Engineer: The target is a YwpF-like protein from Bacillaceae. The site is mostly beta strands, with a few loop residues, and mixes hydrophobic and charged side chains. Our binder is an antibody Fv, numbered sequentially along each chain.

Target: MKSFRLISLQIVDEENVTDIEIKEGLIINKEDASGNWLIEVFVDEKFIPHFEEACEEQKDIVVQVVITKKENDPAAFKSKVCTIKRINGNASILLRGSLTKIKNDYPAMLLEYLLEQGFTGDDLLREFREKIVSRPKIVLPKKV

Starting Fv: VH: EVQLVESGGGLIQPGGSLRLSCAASGLTLSDYIMHWVRQAPGKGLEWVSVLFWSGDSLYADSVKGRFTISRNNSKNTLYLQMNSLRAEDTAIYYCARANHGGQDSWGQGTLVTVSS VL: DIQMTQSPSSVSASVGDRVTITCRASQGDIIMLAWYQQKPGKAPQLLIYAEDKRASGVPPRFSGSGSGTDFTLTITSLQPEDFASYYCQQVILLLHTTFGGGTKVEIK

Here is the predicted structure of the unmutated complex.
Amino acid sequence: MKSFRLISLQIVDEENVTDIEIKEGLIINKEDASGNWLIEVFVDEKFIPHFEEACEEQKDIVVQVVITKKENDPAAFKSKVCTIKRINGNASILLRGSLTKIKNDYPAMLLEYLLEQGFTGDDLLREFREKIVSRPKIVLPKKV
Amino acid sequence: EVQLVESGGGLIQPGGSLRLSCAASGLTLSDYIMHWVRQAPGKGLEWVSVLFWSGDSLYADSVKGRFTISRNNSKNTLYLQMNSLRAEDTAIYYCARANHGGQDSWGQGTLVTVSS
Amino acid sequence: DIQMTQSPSSVSASVGDRVTITCRASQGDIIMLAWYQQKPGKAPQLLIYAEDKRASGVPPRFSGSGSGTDFTLTITSLQPEDFASYYCQQVILLLHTTFGGGTKVEIK
């Protein structure tokens, strides 16, 4: 069994990525035959609605996490929300899941982000080339 | 080798205050989730408080509002500030590293006695 | 508010005996459960983590089992050094942890 500090968590829904600001996070690989992982995040209570329906209906959600260092490549988990516990304006959210592959493509997400910021032509190319190497964290709004 | 050494325990009257210290060597406290756990004489283990990597903290209901967990990273020392002490706070207090995969570390404990 | 109930509270046993200790959680969620051994005047020591995994240096005579709300620690051939108190602990990773009331294993 191996545990890691969780640096960031994003909910991935089709073509939408919702960033969840975490105060603390932990991820555990149980190293069992079923490939189970446990994910816990401590968040502001304002983020509860992003998990509540999935918890109540026991629906699978895909989460993308960065583990140990913010420079590490993200990993994706097909997960169920197991518990939501409210604590004085905050919440503990526990998920159980297994490793999966995300269809989201960082280059495409970066390009969409830069276009939304108004970059075009040579300016777009310059920003894209710089940021594809530096790999800044990007947050895309949920598509309508 | 990891070593946790508690100090600051003693005899105190009800309503008094004490600050416990836990000096760490062989690990950097800010890399771990740290706990205080207590044990009343002849009784079981009772979780008291946790300090997260971020510096956020949680407390058992029995001590909430009276106890404060903290750390000083430059001194690599964990603290438990205990205010408004009661007879039922009498215990050996342990600092401990959270169990995250078959590794834990406990100090030797420091005795706090709250009595008139 | 998860409560951990251990049973029995004490057991008298002889060297070579099989001893079984149970731990029941008040709620049946995903629980990381640990078992600790504590000898008189000493700090607790980890025996079992993640329900059934032995900590480093723990002899094979100690085994953990169970899931959901019901968990068991088994000592298959009690040795003189095994006379101690045993505690289960529910570990909720970032939240407070809860210990069982303990089981004292005494020489008969």

Analyst: Every structure and every effect on binding here comes from computation, and none from experiment. Each variant is compared with the parent sequence, meaning the best design up to that point.

Engineer: What does heavy F52Y do in CDR-H2?

Analyst: Predicted affinity falls, so we keep phenylalanine. Its ring lies against target E24 and F42. Tyrosine adds only a hydroxyl, but the variant cannot be placed reliably on the target, which leaves the cause open.

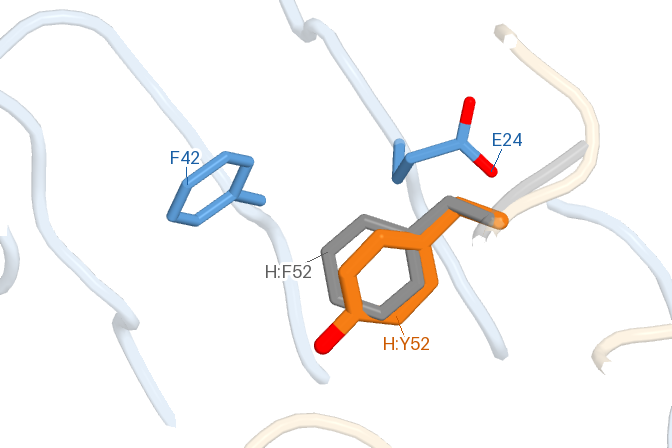
Heavy F52Y is shown with the old side chain in gray, the new one in orange, and target E24 and F42 in blue. Each close-up shows one of several predicted models, with close polar atoms joined by dashes; only those that persist from model to model count as bonds in the text.

Engineer: And heavy H100N, in CDR-H3?

Analyst: It is a poorer predicted binder, and histidine stays. Heavy H100 rests on target S3 and L26. The smaller asparagine may cover them less well, though there is no dependable structure to support that.

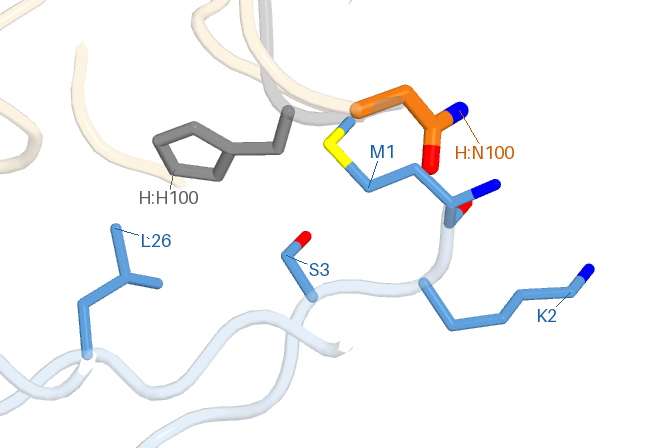
Heavy H100N is shown with target M1, K2, S3 and L26.

Engineer: How about heavy S54K/D56T together with light L94F/L95R?

Analyst: That set is expected to enhance affinity and becomes the parent sequence. In CDR-H2, heavy K54 keeps serine's backbone hydrogen bond to target E24 and also packs against it. Heavy D56 only grazes target K23 and F42, whereas threonine hydrogen-bonds to E24 and lies against E24 and F42. Removing an acid near a glutamate plausibly helps. Heavy G55 gains a backbone bond to target E24, while heavy W53 loses its hold there and heavy F52 leaves target F42.

In CDR-L3, light F94 retains leucine's contacts with target E24, G25 and E40, and trades L26 for V41 and F42. Light L95 touches target I87 and S92; arginine instead forms a salt bridge with E40, hydrogen-bonds to T83 and S92, and runs alongside K85. That seems to suit this polar patch, but no single mutation can take the credit.

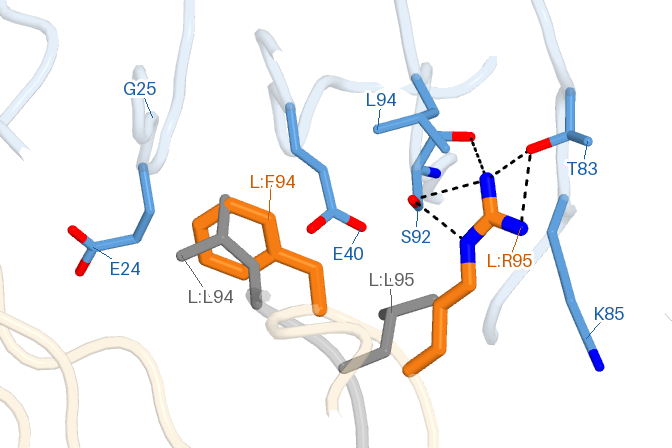
Light L94F/L95R is shown with target E24, G25, E40, T83, K85, S92 and L94.

Engineer: What happens with heavy G55E?

Analyst: It is predicted to be neutral, so glycine remains. Either residue in this CDR-H2 position makes a backbone hydrogen bond with target E24, and the added side chain finds no partner.

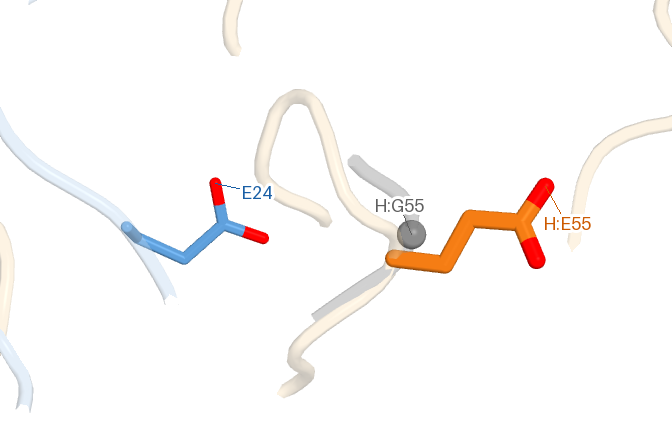
Heavy G55E is shown beside target E24.

Engineer: What about light Y49N, in the framework?

Analyst: Predicted affinity rises, and the mutation is carried forward. Tyrosine sits against target M1, which asparagine hardly reaches. Elsewhere, heavy H100 gains a hydrogen bond to target S3, light F94 picks up target L26, and light M32 loses target I28. The benefit may come from this resettling, since the local contact does not explain it.

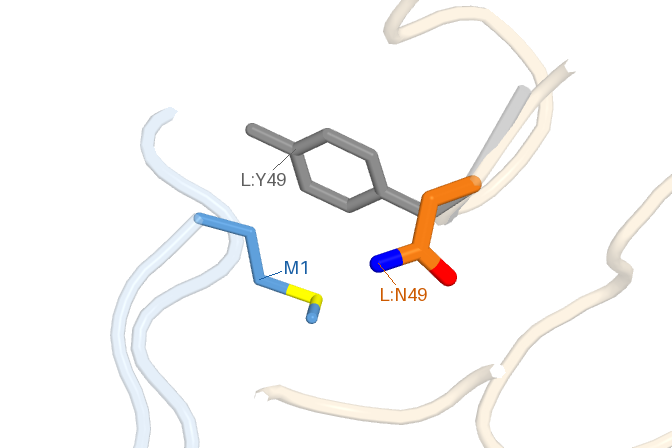
Light Y49N is shown beside target M1.

Engineer: How does heavy W53R fare with light N49L/A50I/L93R?

Analyst: By the model, this variant is far less likely to bind, and it is dropped. Heavy W53 in CDR-H2 lies against target R5 and L26. Arginine gains a salt bridge to target E24 and a hydrogen bond to the G25 backbone, but loses L26 and brings positive charge close to R5. Light R93 also gives up target L26, keeping its backbone bond to E40. Light L49 restores packing with target M1, and light I50 extends beyond M1 to target I28 and K30. Repulsion and the uncovering of L26 may outweigh those gains, but the mutations are not separated.

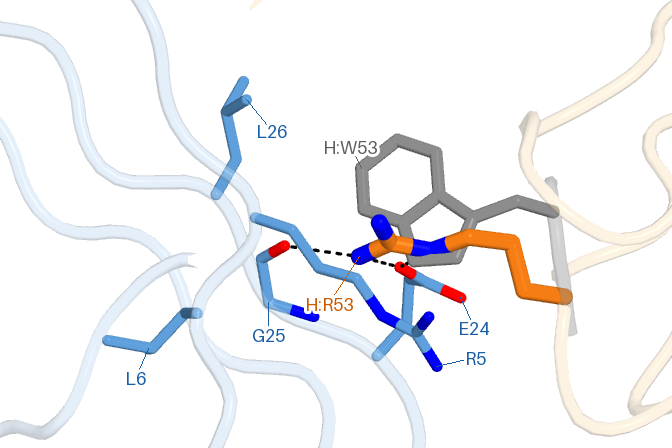
Heavy W53R is shown with target R5, L6, E24, G25 and L26.

Engineer: What does light F94R do?

Analyst: It is expected to reduce affinity, so phenylalanine stays. The ring spans target E24, G25, L26, E40, V41 and F42. Arginine keeps only E24, E40 and F42, without the backbone bond to E40, and neighbouring light R95 loses part of its hold on target S92. A flexible, charged chain seems a poor substitute for a ring on this partly hydrophobic surface.

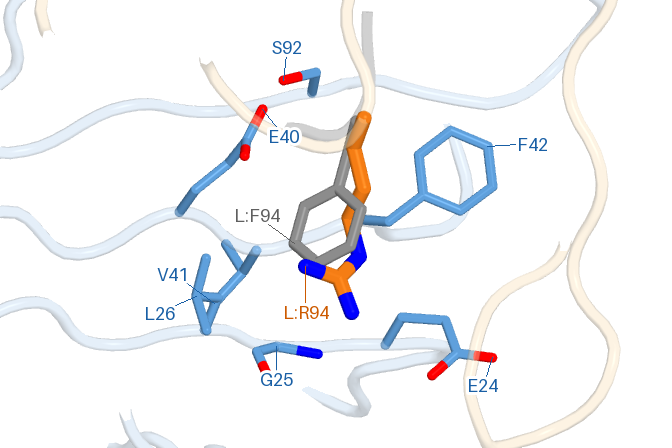
Light F94R is shown with target E24, G25, L26, E40, V41, F42 and S92.

Engineer: And light I92L, in the same loop?

Analyst: Predicted affinity is essentially unchanged, and so we keep the parent sequence. Both isomers merely brush target E40, so their branching probably matters little.

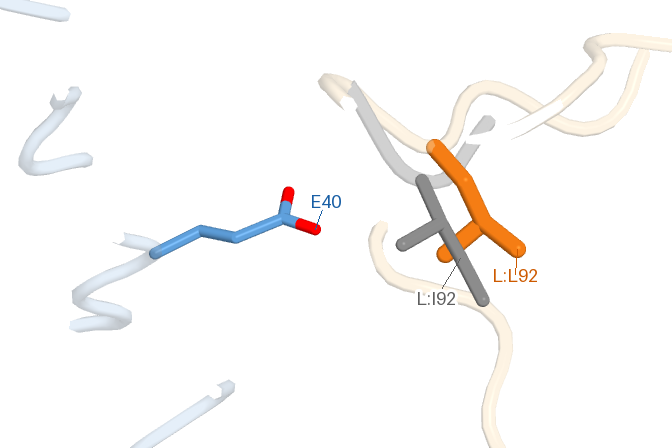
Light I92L is shown beside target E40.

Engineer: What about heavy F52L?

Analyst: The variant is about as likely to bind, by the model, and is not adopted. Leucine meets target E24 as phenylalanine does, while heavy H100 gains packing with target K2 and S3. An aromatic ring appears dispensable here.

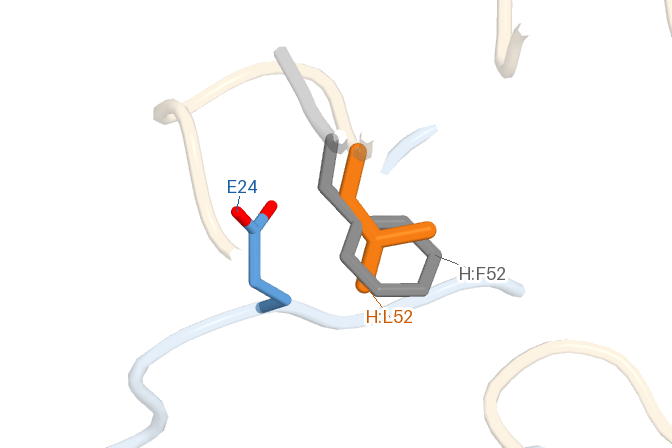
Heavy F52L is shown beside target E24.

Engineer: How does light F94K turn out?

Analyst: It is predicted to be strongly deleterious and is set aside. Lysine keeps the backbone bond to target E40 but, like arginine, loses G25, L26 and V41. Light R95 also loses its hydrogen bonds and packing with target S92. New contacts from heavy H100 to target K2 and light M32 to target I28 evidently do not compensate.

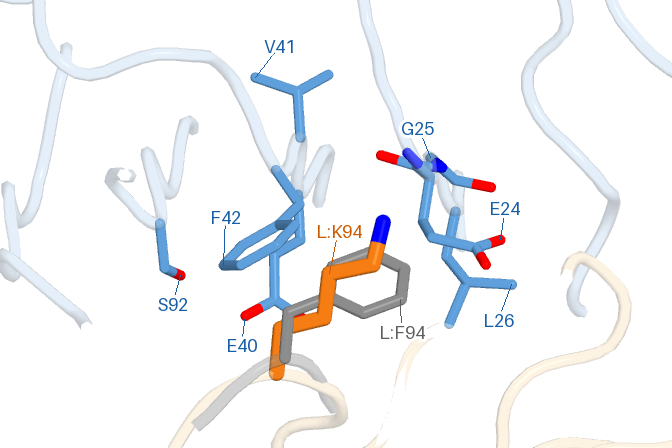
Light F94K is shown with target E24, G25, L26, E40, V41, F42 and S92.

Engineer: What comes of light N49Y/L93S/H96P?

Analyst: This is a better predicted binder and the new parent sequence. Light S93 gives up leucine's contact with target L26, but keeps the backbone bond to E40 and adds a side-chain hydrogen bond, as suits a hydroxyl near an acid. Light P96 lightly touches target I87, where histidine has no consistent partner, and light Y49 returns to target M1. Heavy F52 regains target F42, while light F94 loses its backbone bond to target E40. The set undoes a favourable mutation, so we cannot assume that every member helps.

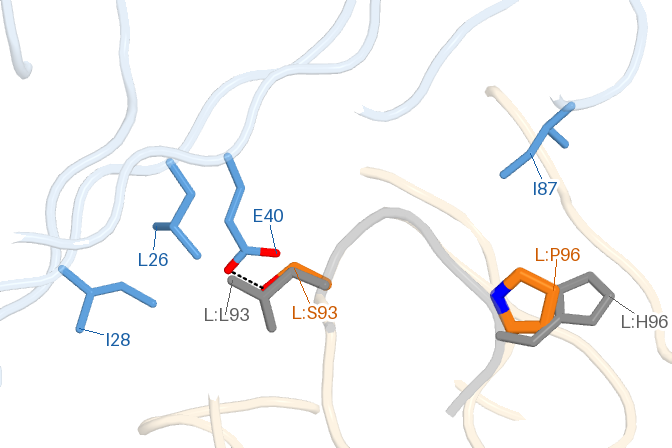
Light L93S/H96P is shown with target L26, I28, E40 and I87.

Engineer: What does light F94R do in this background?

Analyst: Predicted affinity falls steeply, and phenylalanine is retained. No trustworthy bound arrangement emerges, so arginine's contacts are unknown. Losing the ring's broad coverage would fit the earlier arginine and lysine results.

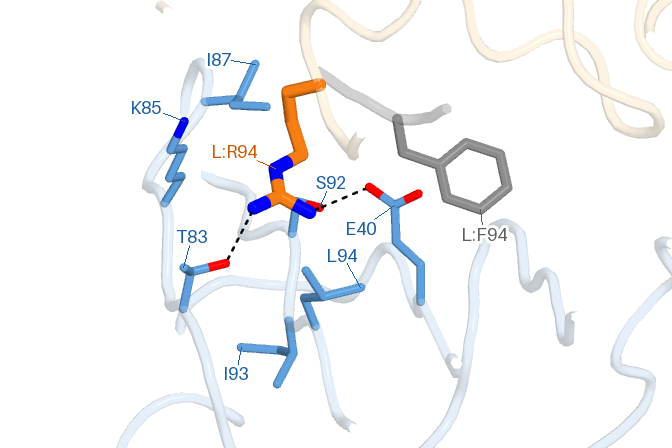
Light F94R is shown with target E40, T83, K85, I87, S92, I93 and L94.

Engineer: And light S93L on its own?

Analyst: It is a much poorer predicted binder, so serine stays. Leucine recovers target L26, light M32 regains target I28, and light F94 regains its backbone bond to target E40. However, serine's side-chain bond to E40 disappears. This reversal isolates light S93 as important in this background, probably through that bond, its small size, or both.

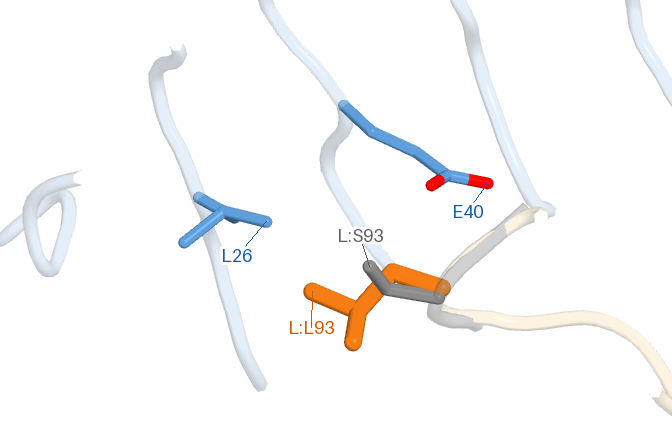
Light S93L is shown with target L26 and E40.

Engineer: How about heavy S30L/F52L with light D29F?

Analyst: Together they are predicted to be neutral, and the parent sequence stands. Heavy position 30 in CDR-H1 only skims target R5 with either residue. Heavy L52 keeps target E24 but loses F42. In CDR-L1, light D29 packs against target C82 and forms a salt bridge with R96, whereas phenylalanine just grazes C82. Backbone bonds gained from heavy W53 to target E24 and light F94 to target E40 may offset the losses.

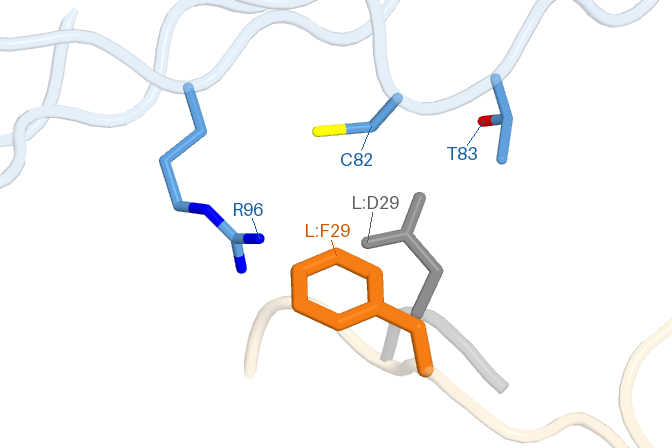
Light D29F is shown with target C82, T83 and R96.

Engineer: What about heavy G55R/L58W with light I31L/F94I?

Analyst: The combination is expected to reduce affinity sharply and is not kept. Light I94 makes a backbone bond to target E40 but covers only E40 and F42. Light I31 in CDR-L1 has a backbone bond to target K30 and lies against target L38 and L94; leucine retains just a faint touch on K30. Light R95 loses its bonds to the backbone of target T83 and S92.

Heavy R55 and T56 gain hydrogen bonds to target E24, and heavy W58 adds target F42 to its I87 contact as heavy F52 loses F42. The light-chain losses are a plausible cause, though no mutation is isolated.

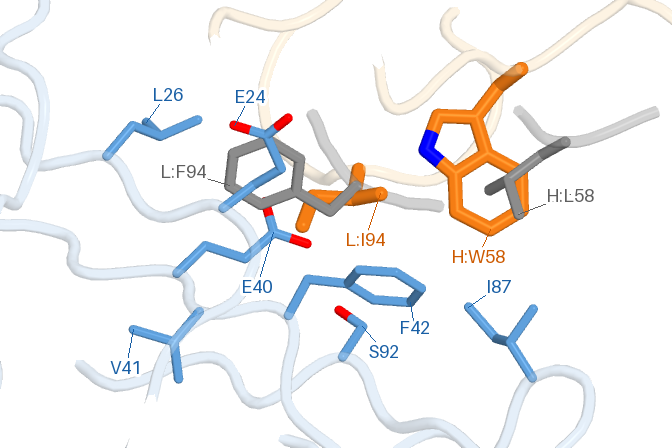
Light F94I and heavy L58W are shown with target E24, L26, E40, V41, F42, I87 and S92.

Engineer: Which design is best overall?

Analyst: The one carrying heavy S54K/D56T and light L93S/L94F/L95R/H96P. It is a far better predicted binder than the start, with a confidently modelled interface.

Final Fv: VH: EVQLVESGGGLIQPGGSLRLSCAASGLTLSDYIMHWVRQAPGKGLEWVSVLFWKGTSLYADSVKGRFTISRNNSKNTLYLQMNSLRAEDTAIYYCARANHGGQDSWGQGTLVTVSS VL: DIQMTQSPSSVSASVGDRVTITCRASQGDIIMLAWYQQKPGKAPQLLIYAEDKRASGVPPRFSGSGSGTDFTLTITSLQPEDFASYYCQQVISFRPTTFGGGTKVEIK

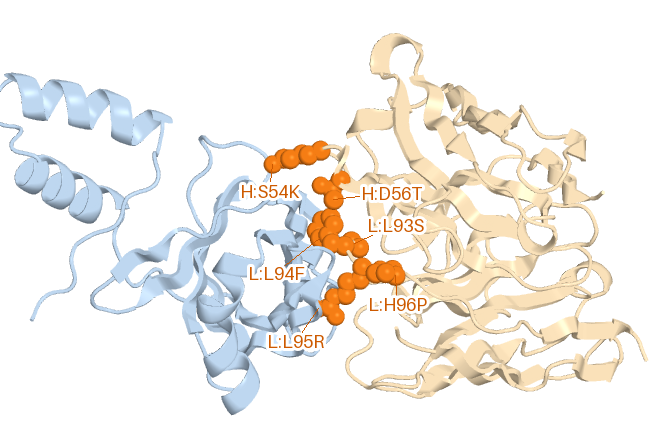
The whole final complex is shown with the target in pale blue, the binder in pale orange, and side chains that differ from the start as orange spheres.

Engineer: So what does this target want from a binder?

Analyst: The predictions favor a CDR-L3 with a small hydrogen-bonding serine at light 93 for target E40, and a phenylalanine at light 94 spanning target E24 to L26 and E40 to F42. Light R95, bonding to target T83 and S92, fits too, though it arrives only in a group, as do heavy K54 and T56.

Around that core, the model favors a hydrophobic residue at heavy 52, either phenylalanine or leucine, and histidine over asparagine at heavy 100. With less direct support, it keeps heavy W53 on target R5 and L26, heavy L58 on target I87, light I31 on target L38 and L94, and acidic light D29 and E51 opposite target R96 and K30.

The predictions argue against arginine or lysine at light 94, a return to leucine at light 93, tyrosine at heavy 52 and, more tentatively, positive charge beside target R5.